Side-chain substitutions in a nanobody against a Rhodococcus (2Fe-2S)-binding protein

The starting design was a 117-residue nanobody that could not be placed with confidence on its target, the (2Fe-2S)-binding protein of Rhodococcus oxybenzonivorans. All structures and binding effects were computed, not measured.

Target sequence: MSHVEDGWADALELGELWEGDIIDVELHGEQILLVHHVGGEILAFQGMCPHQEVLLADGNWNDESGVLECPGHHWQFDMRTGNGLNPTGCRLYRFPVRVADEQIQVGIPSDGVRHHNRANDS

Starting nanobody: QVQLVESGGGLVQAGDSLRLSCAASGRTEAISRMGWFRQAPGKERERVASIYVPSGKTDYADSVKGRFTISRDNAKRTLYLQMNTLKPEDTAVYYCAARMPFRRPYWGQGTQVTVSS

Predicted complex (target, then binder):
């Protein structure tokens, strides 16, 4: 068994997430969005919409603006920061990400808690 | 739904050239990247070349750099691979691929390229 108790899991080969691409993966029970922004930055976010339990991957992605629109109630997120744009004040949970040996790896918390996105009502 | 159809493969001699074509049809407006991959018998499928549709930026595997050229026409529905100075190790089934946000790549059925020494 490959040990993931170090908190890092292989998500995707670097060459499989081209610049401007976004993809969702499931790692250890977490739904994760991986974004390779124009300009080279790679980020990881919780892929379950904070407003409703729907997948953000069913939404609309604009790689030029870096904005992701949730399919449920059309909430918009700036995927460079994870912050809500319409409405403001909500935020996507961000997972740590690194690239090692041509693999995109995501830091999965080992605290036994599922990390969900924050809705704007708190 | 996107459909990809490759053509242009064949049997050639080392040093020859071939041009592969990939016709894309269906709902192609959301395609962000297209590429060519190849698979030789008993080996893993490997990336040969790709193009980022919005900018036209290209990328190549080291083994084909300087010999192969990927291009896409202005109609944005046909992808090409110009293969020059072919070698026996280029023998493979060549696949066209197209990618959209969030979705697995669409693949063509492949076209055989065989390079004899």
């Amino acid at each position: 068994m490959s040990h993931v108790e170090d908190g890092w899991a292989d998500a995707l080969e670097l060459g499989e997430l081209w610049e401007g691409d976004i993809i969702d993966v499931e790692l250890h029970g977490e739904q994760i969005l991986l974004v390779h922004h124009v300009g080279g930055e790679i980020l990881a976010f919780q892929g379950m919409c904070p407003h409703q339990e729907v997948l953000l991957a069913d939404g609309n992605w604009n790689d030029e603006s870096g904005v992701l629109e949730c399919p449920g109630h059309h909430w918009q997120f700036d995927m460079r920061t994870g912050n809500g744009l319409n409405p403001t004040g909500c935020r996507l949970y961000r997972f740590p990400v690194r690239v090692a040996d041509e693999q995109i790896q995501v830091g999965i918390p080992s605290d036994g808690v599922r990390h969900h996105n924050r809705a704007n009502d708190s | 739904q996107v459909q990809l159809v490759e053509s242009g493969g064949g049997l050639v001699q080392a040093g020859d050239s071939l041009r592969l074509s990939c016709a894309a049809s269906g709902r192609t407006e959301a395609i962000s990247r297209m590429g060519w991959f190849r698979q030789a018998p008993g080996k893993e499928r490997e990336r040969v070349a790709s193009i980022y549709v919005p900018s036209g930026k290209t990328d190549y595997a080291d083994s084909v750099k300087g010999r192969f050229t990927i291009s896409r026409d202005n109609a944005k529905r046909t992808l090409y691979l110009q293969m020059n100075t072919l070698k026996p190790e280029d023998t493979a089934v060549y696949y066209c691929a197209a990618r959209m946000p969030f979705r697995r790549p669409y693949w063509g059925q492949g076209t055989q390229v065989t390079v004899s020494s």

Each round was compared with the parent sequence, meaning the best design up to that point. Substitutions always refer to the binder, whose variable loops are CDR1, CDR2 and CDR3, and numbering is sequential along each chain rather than by an antibody scheme.

Round 1. Tyr52Asp in CDR2 and Phe102Leu in CDR3 were together predicted to be damaging. Both removed an aromatic ring, and one added negative charge, but neither parent nor variant had a reliable pose whose contacts could explain the result.

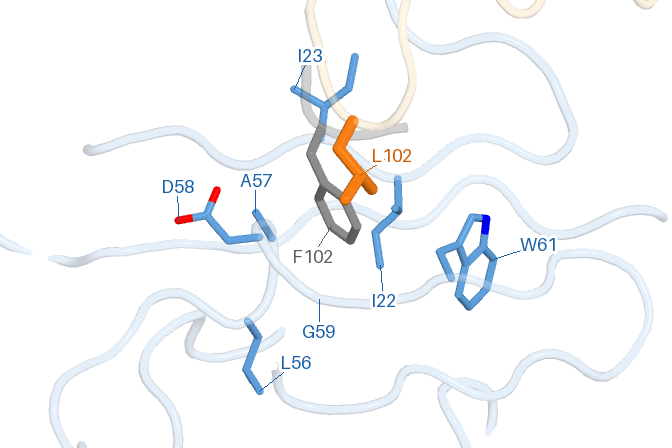
Phe102Leu with target Ile22, Ala57 and Trp61, showing the old side chain in gray, the new in orange and target residues in blue. Here and below, any dashes link polar atoms that lie close in one sampled model; the description keeps to bonds found in a majority of the models.

Round 2. Tyr52Pro with Phe102Leu gave a poorer predicted binder. Proline restricts the backbone and lacks an amide hydrogen, so it may have distorted CDR2, although its effect was not isolated.

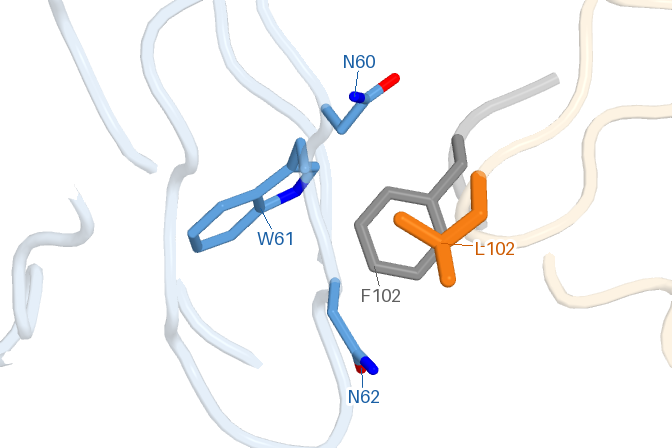
Phe102Leu with target Asn60, Trp61 and Asn62, the old binder superimposed on the new pose.

Round 3. For Ser32Arg in CDR1 with Phe102Leu, the predicted effect was negative. A small hydroxyl side chain became long and cationic, which might suit an acidic target, but no salt bridge could be assigned.

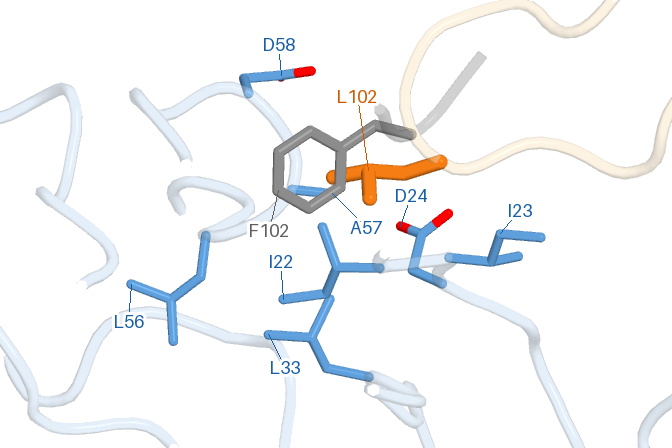
Phe102Leu with target Ile22, Asp24 and Leu33.

Round 4. Ser32Thr with Phe102Leu was computed to be unfavorable. Threonine kept the hydroxyl and added only a methyl group. So mild a change cast suspicion on the accompanying leucine, without establishing it as the cause.

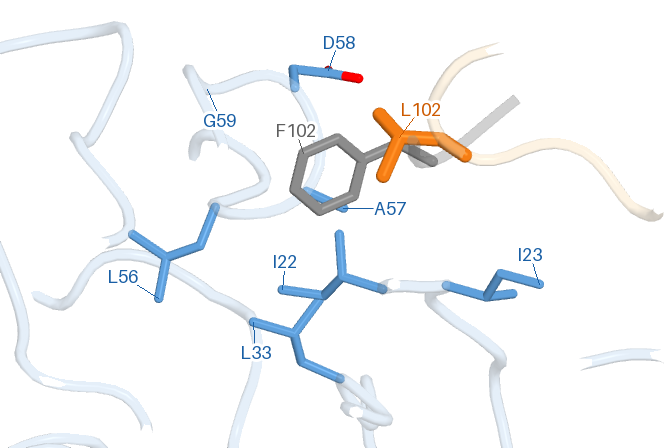
Phe102Leu with target Ile22, Leu33 and Leu56.

Round 5. The variant carrying Tyr52Leu and Phe102Trp was predicted to bind more weakly. CDR2 lost a ring and its hydroxyl while CDR3 gained a larger ring, and where either met the target remained uncertain.

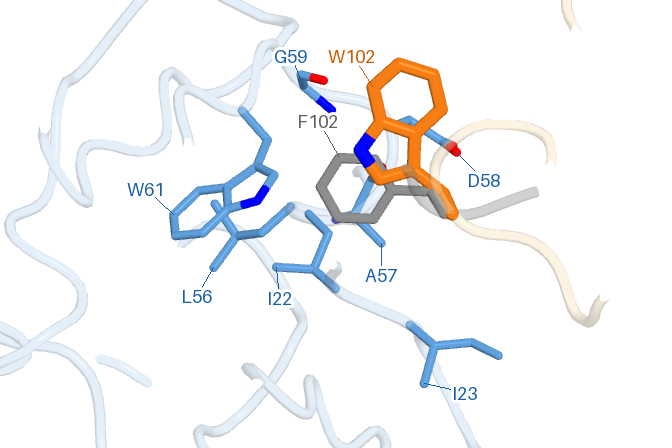
Phe102Trp with target Ile22, Ala57 and Trp61.

Round 6. Arg33Leu in CDR1, paired with Phe102Leu, was predicted to be damaging. A leucine side chain cannot form the salt bridges or hydrogen bonds available to arginine, though no particular lost bond could be identified.

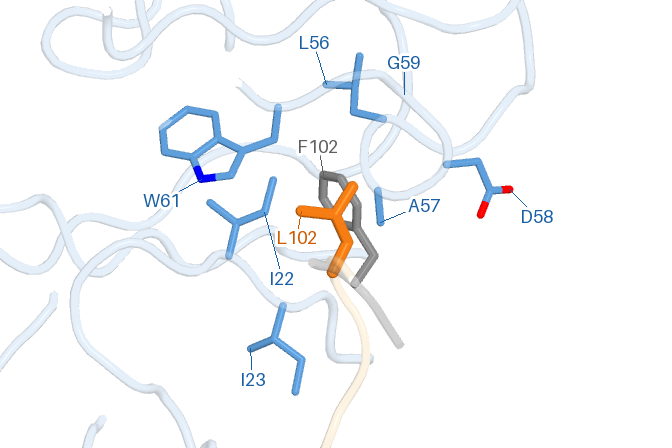
Phe102Leu with target Ile23, Leu56 and Trp61.

Round 7. Arg33Gln and Phe102Leu had a negative predicted effect. Glutamine preserved hydrogen-bonding capacity at position 33 without the charge, so polarity alone was apparently insufficient in this pairing.

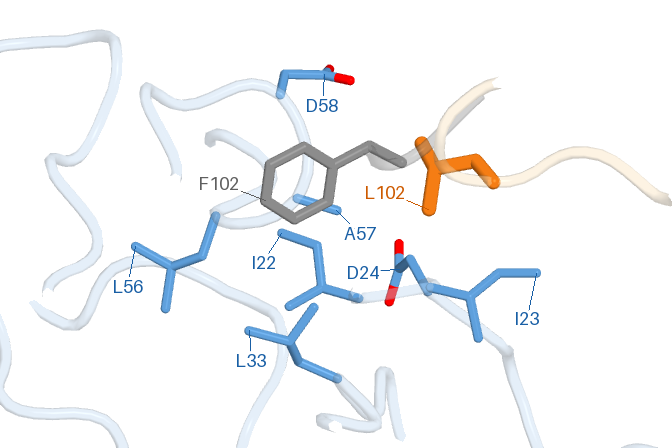
Phe102Leu with target Ile22, Asp24 and Ala57.

Round 8. Combining Arg33Leu with Phe102Trp produced a poorer predicted binder. Leucine at position 33 had now fallen short alongside both an aliphatic and an enlarged aromatic residue, consistent with a role for the arginine, the phenylalanine or both.

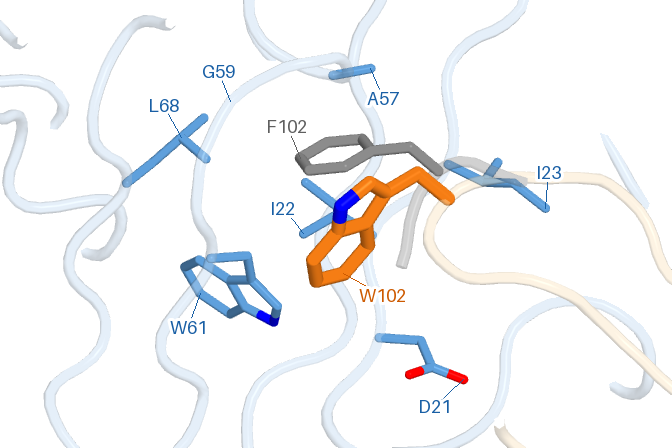
Phe102Trp with target Ile22, Trp61 and Leu68.

Round 9. Arg33Gly with Phe102Leu was computed to be unfavorable. Glycine removed the side chain altogether and may have loosened CDR1, but the modelled complex was too uncertain to confirm this.

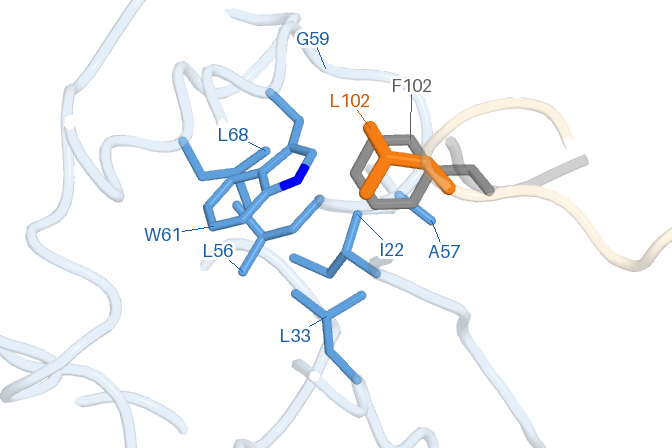
Phe102Leu with target Leu33, Trp61 and Leu68.

Round 10. With Arg33Ile and the CDR2 substitution Lys57Asn, the nanobody was predicted to bind more weakly. Binder Phe102 was intact here, and the removal of two positive charges may have reduced attraction to the acidic target.

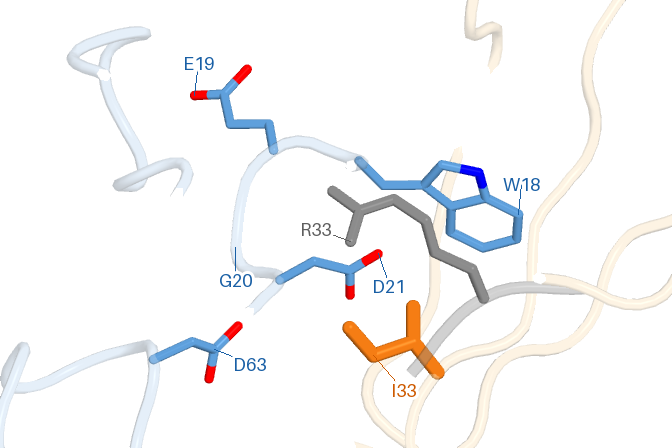
Arg33Ile with target Trp18, Glu19, Asp21 and Asp63.

Round 11. The predicted effect of Arg33Thr with Phe102Leu was negative. Threonine offered a hydroxyl but neither the reach nor the charge of arginine, and there were no dependable contacts to compare.

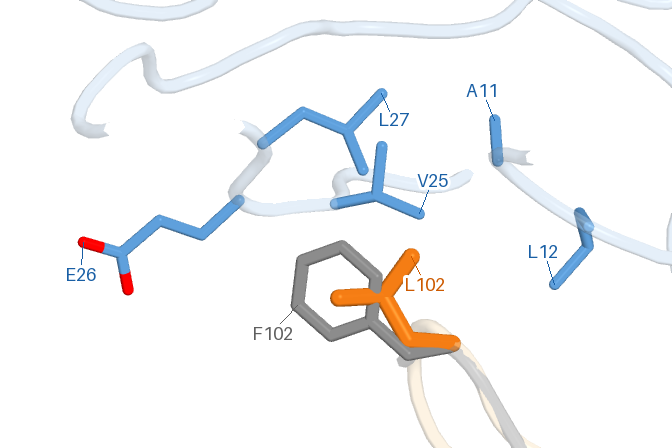
Phe102Leu with target Ala11, Leu12 and Val25, the old binder superimposed on the new pose.

Round 12. Arg33Phe and Phe102Val were jointly predicted to be damaging. A ring introduced in CDR1 apparently did not compensate for losing the charge there and the ring in CDR3.

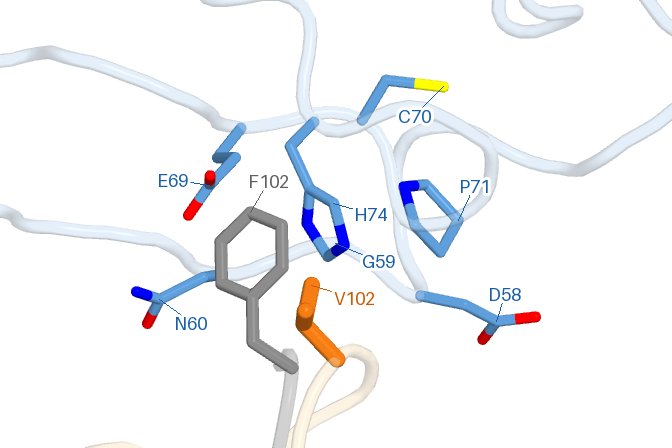
Phe102Val with target Asp58, Pro71 and His74, the old binder superimposed on the new pose.

Round 13. Ser50Gly and Tyr52Phe, both in CDR2, were predicted to be tolerated, performing about as well as the parent sequence. Neither hydroxyl seemed essential in this background, but the pose stayed unresolved and the pair was not retained.

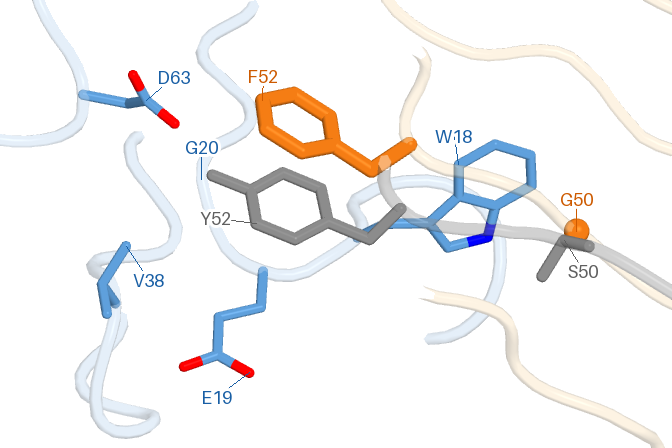
Ser50Gly and Tyr52Phe with target Trp18, Glu19 and Asp63.

Round 14. Arg33Tyr with Arg103Gly in CDR3 yielded a poorer predicted binder. As in round 10, two positive charges were removed, which suggested an electrostatic cost that the uncertain placement could not verify.

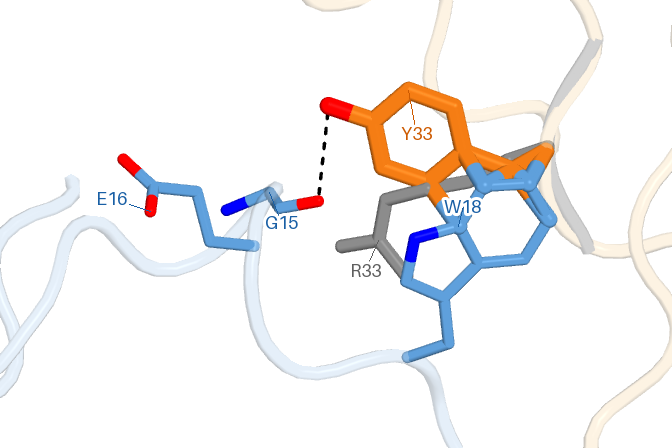
Arg33Tyr with target Gly15, Glu16 and Trp18, the old binder superimposed on the new pose.

Round 15. Arg99His and Phe102Ser, both in CDR3, were computed to be unfavorable. The loop exchanged a long cation for a mostly neutral ring, and a hydrophobic ring for a small polar group. No trustworthy contacts emerged, and the starting design remained the parent sequence.

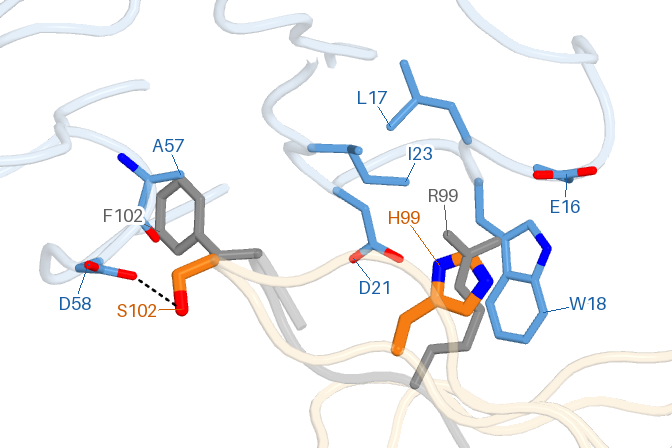
Arg99His and Phe102Ser with target Trp18, Asp21 and Ala57.

Round 16. Lys57Arg in CDR2 with Pro101Gln in CDR3 was predicted to be highly advantageous, and the variant became the parent sequence. Whereas the old residues had no assignable partners, binder Arg57 formed salt bridges with target Asp63 and Glu64, and binder Gln101 lay against target Trp61 and hydrogen-bonded to its backbone. The broad guanidinium group of arginine may have spanned this acidic loop better than the amine of lysine. Replacing proline supplied hydrogen-bond donors and probably freed the CDR3 backbone. Because the substitutions arrived together, neither could be credited alone.

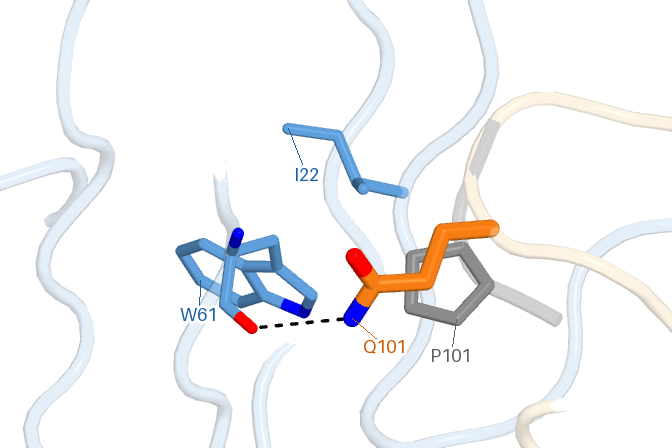
Pro101Gln with target Ile22 and Trp61.

Round 17. After Ser32Tyr in CDR1 and Met100Glu in CDR3, the nanobody was predicted to bind far more tightly, and both were carried forward. Binder Ser32 had made no persistent contact, whereas Tyr32 hydrogen-bonded to target Asp21, presumably because its hydroxyl reached farther. Position 100 had no stable target partner before or after, so contacts did not reveal any contribution from it. Other interactions also shifted. Binder Arg33 gave up a salt bridge with target Asp63 and gained a hydrogen bond to the backbone of target Glu19. Binder Arg99 lost its hydrogen bond to the backbone of target Glu16, while binder Trp107 gained one to that residue. The improvement may therefore have reflected a wider rearrangement.

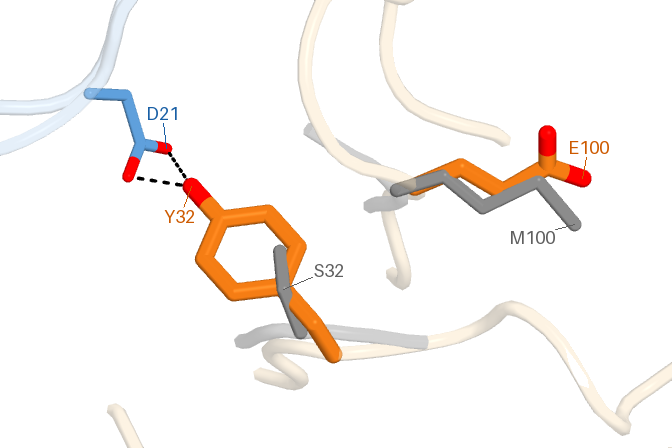
Ser32Tyr and Met100Glu with target Asp21.

Round 18. Phe102Ile with Arg103Trp, both in CDR3, gave a far poorer predicted binder and was not retained. Binder Phe102 had nestled against target Ile22, Leu33, Ala57, Trp61 and Leu68, with main-chain hydrogen bonds to the backbone of target Ile22 and Asp24. Isoleucine kept only the contact with Ala57. Binder Gln101 also lost its packing and hydrogen bond with target Trp61, and binder Trp107 its bond to target Glu16. Position 103 merely grazed target Ile23 as either residue. The shorter, branched isoleucine probably filled the hydrophobic site poorly and unsettled the loop, although an effect of the bulky tryptophan could not be excluded.

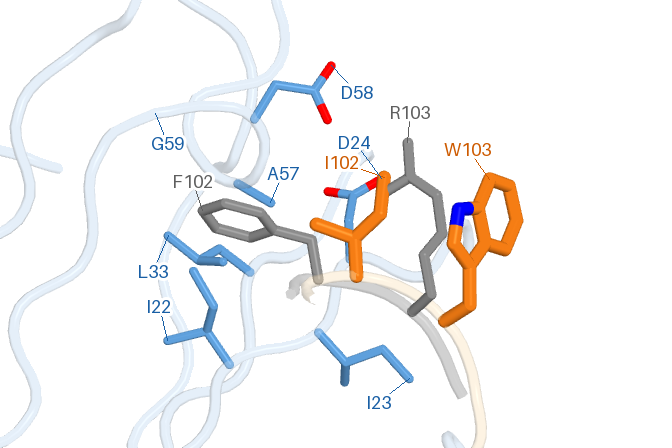
Phe102Ile and Arg103Trp with target Ile22, Ile23, Asp24, Leu33 and Ala57.

The best design overall came from round 17 and carried Ser32Tyr, Lys57Arg, Met100Glu and Pro101Gln. It was a far better predicted binder than the starting nanobody, although its interface was modelled with only moderate confidence.

Final sequence: QVQLVESGGGLVQAGDSLRLSCAASGRTEAIYRMGWFRQAPGKERERVASIYVPSGRTDYADSVKGRFTISRDNAKRTLYLQMNTLKPEDTAVYYCAAREQFRRPYWGQGTQVTVSS

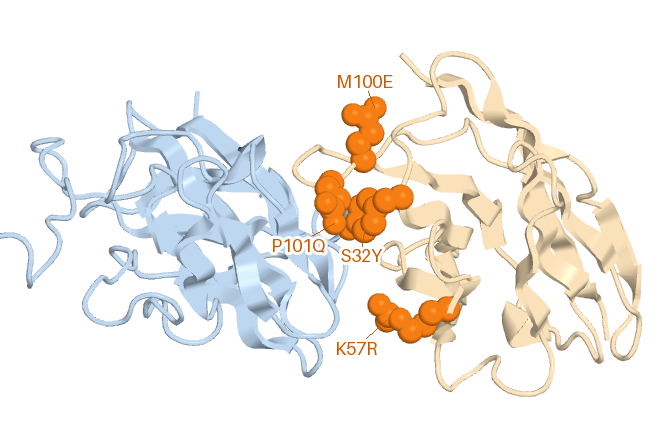
The whole final complex, with the target in pale blue, the binder in pale orange and the side chains from Ser32Tyr, Lys57Arg, Met100Glu and Pro101Gln as orange spheres.

The predictions favored a hydrophobic anchor surrounded by polar contacts. Binder Phe102 supplied the anchor, with its ring among target Ile22, Leu33, Ala57, Trp61 and Leu68 and its backbone paired with a target strand, while the adjacent Gln101 both packed and hydrogen-bonded with target Trp61. Target Trp18 offered another packing surface, met by binder Arg33, Phe37, Ala97, Arg99 and Pro105.

Opposite the acidic residues, the predictions favored long cationic side chains and hydrogen-bond donors. Target Asp21 formed salt bridges with binder Arg33 and Arg99 and a hydrogen bond with binder Tyr32. Target Asp63 formed a salt bridge with binder Arg57 and rested against binder Tyr52, while target Glu16 bonded to binder Trp107. The changes to avoid were replacing Phe102, removing the arginine at position 33 or 99, and losing the ring at position 52. Every variant with such a change was computed to be unfavorable, although each carried two substitutions, so the individual costs remain inferences.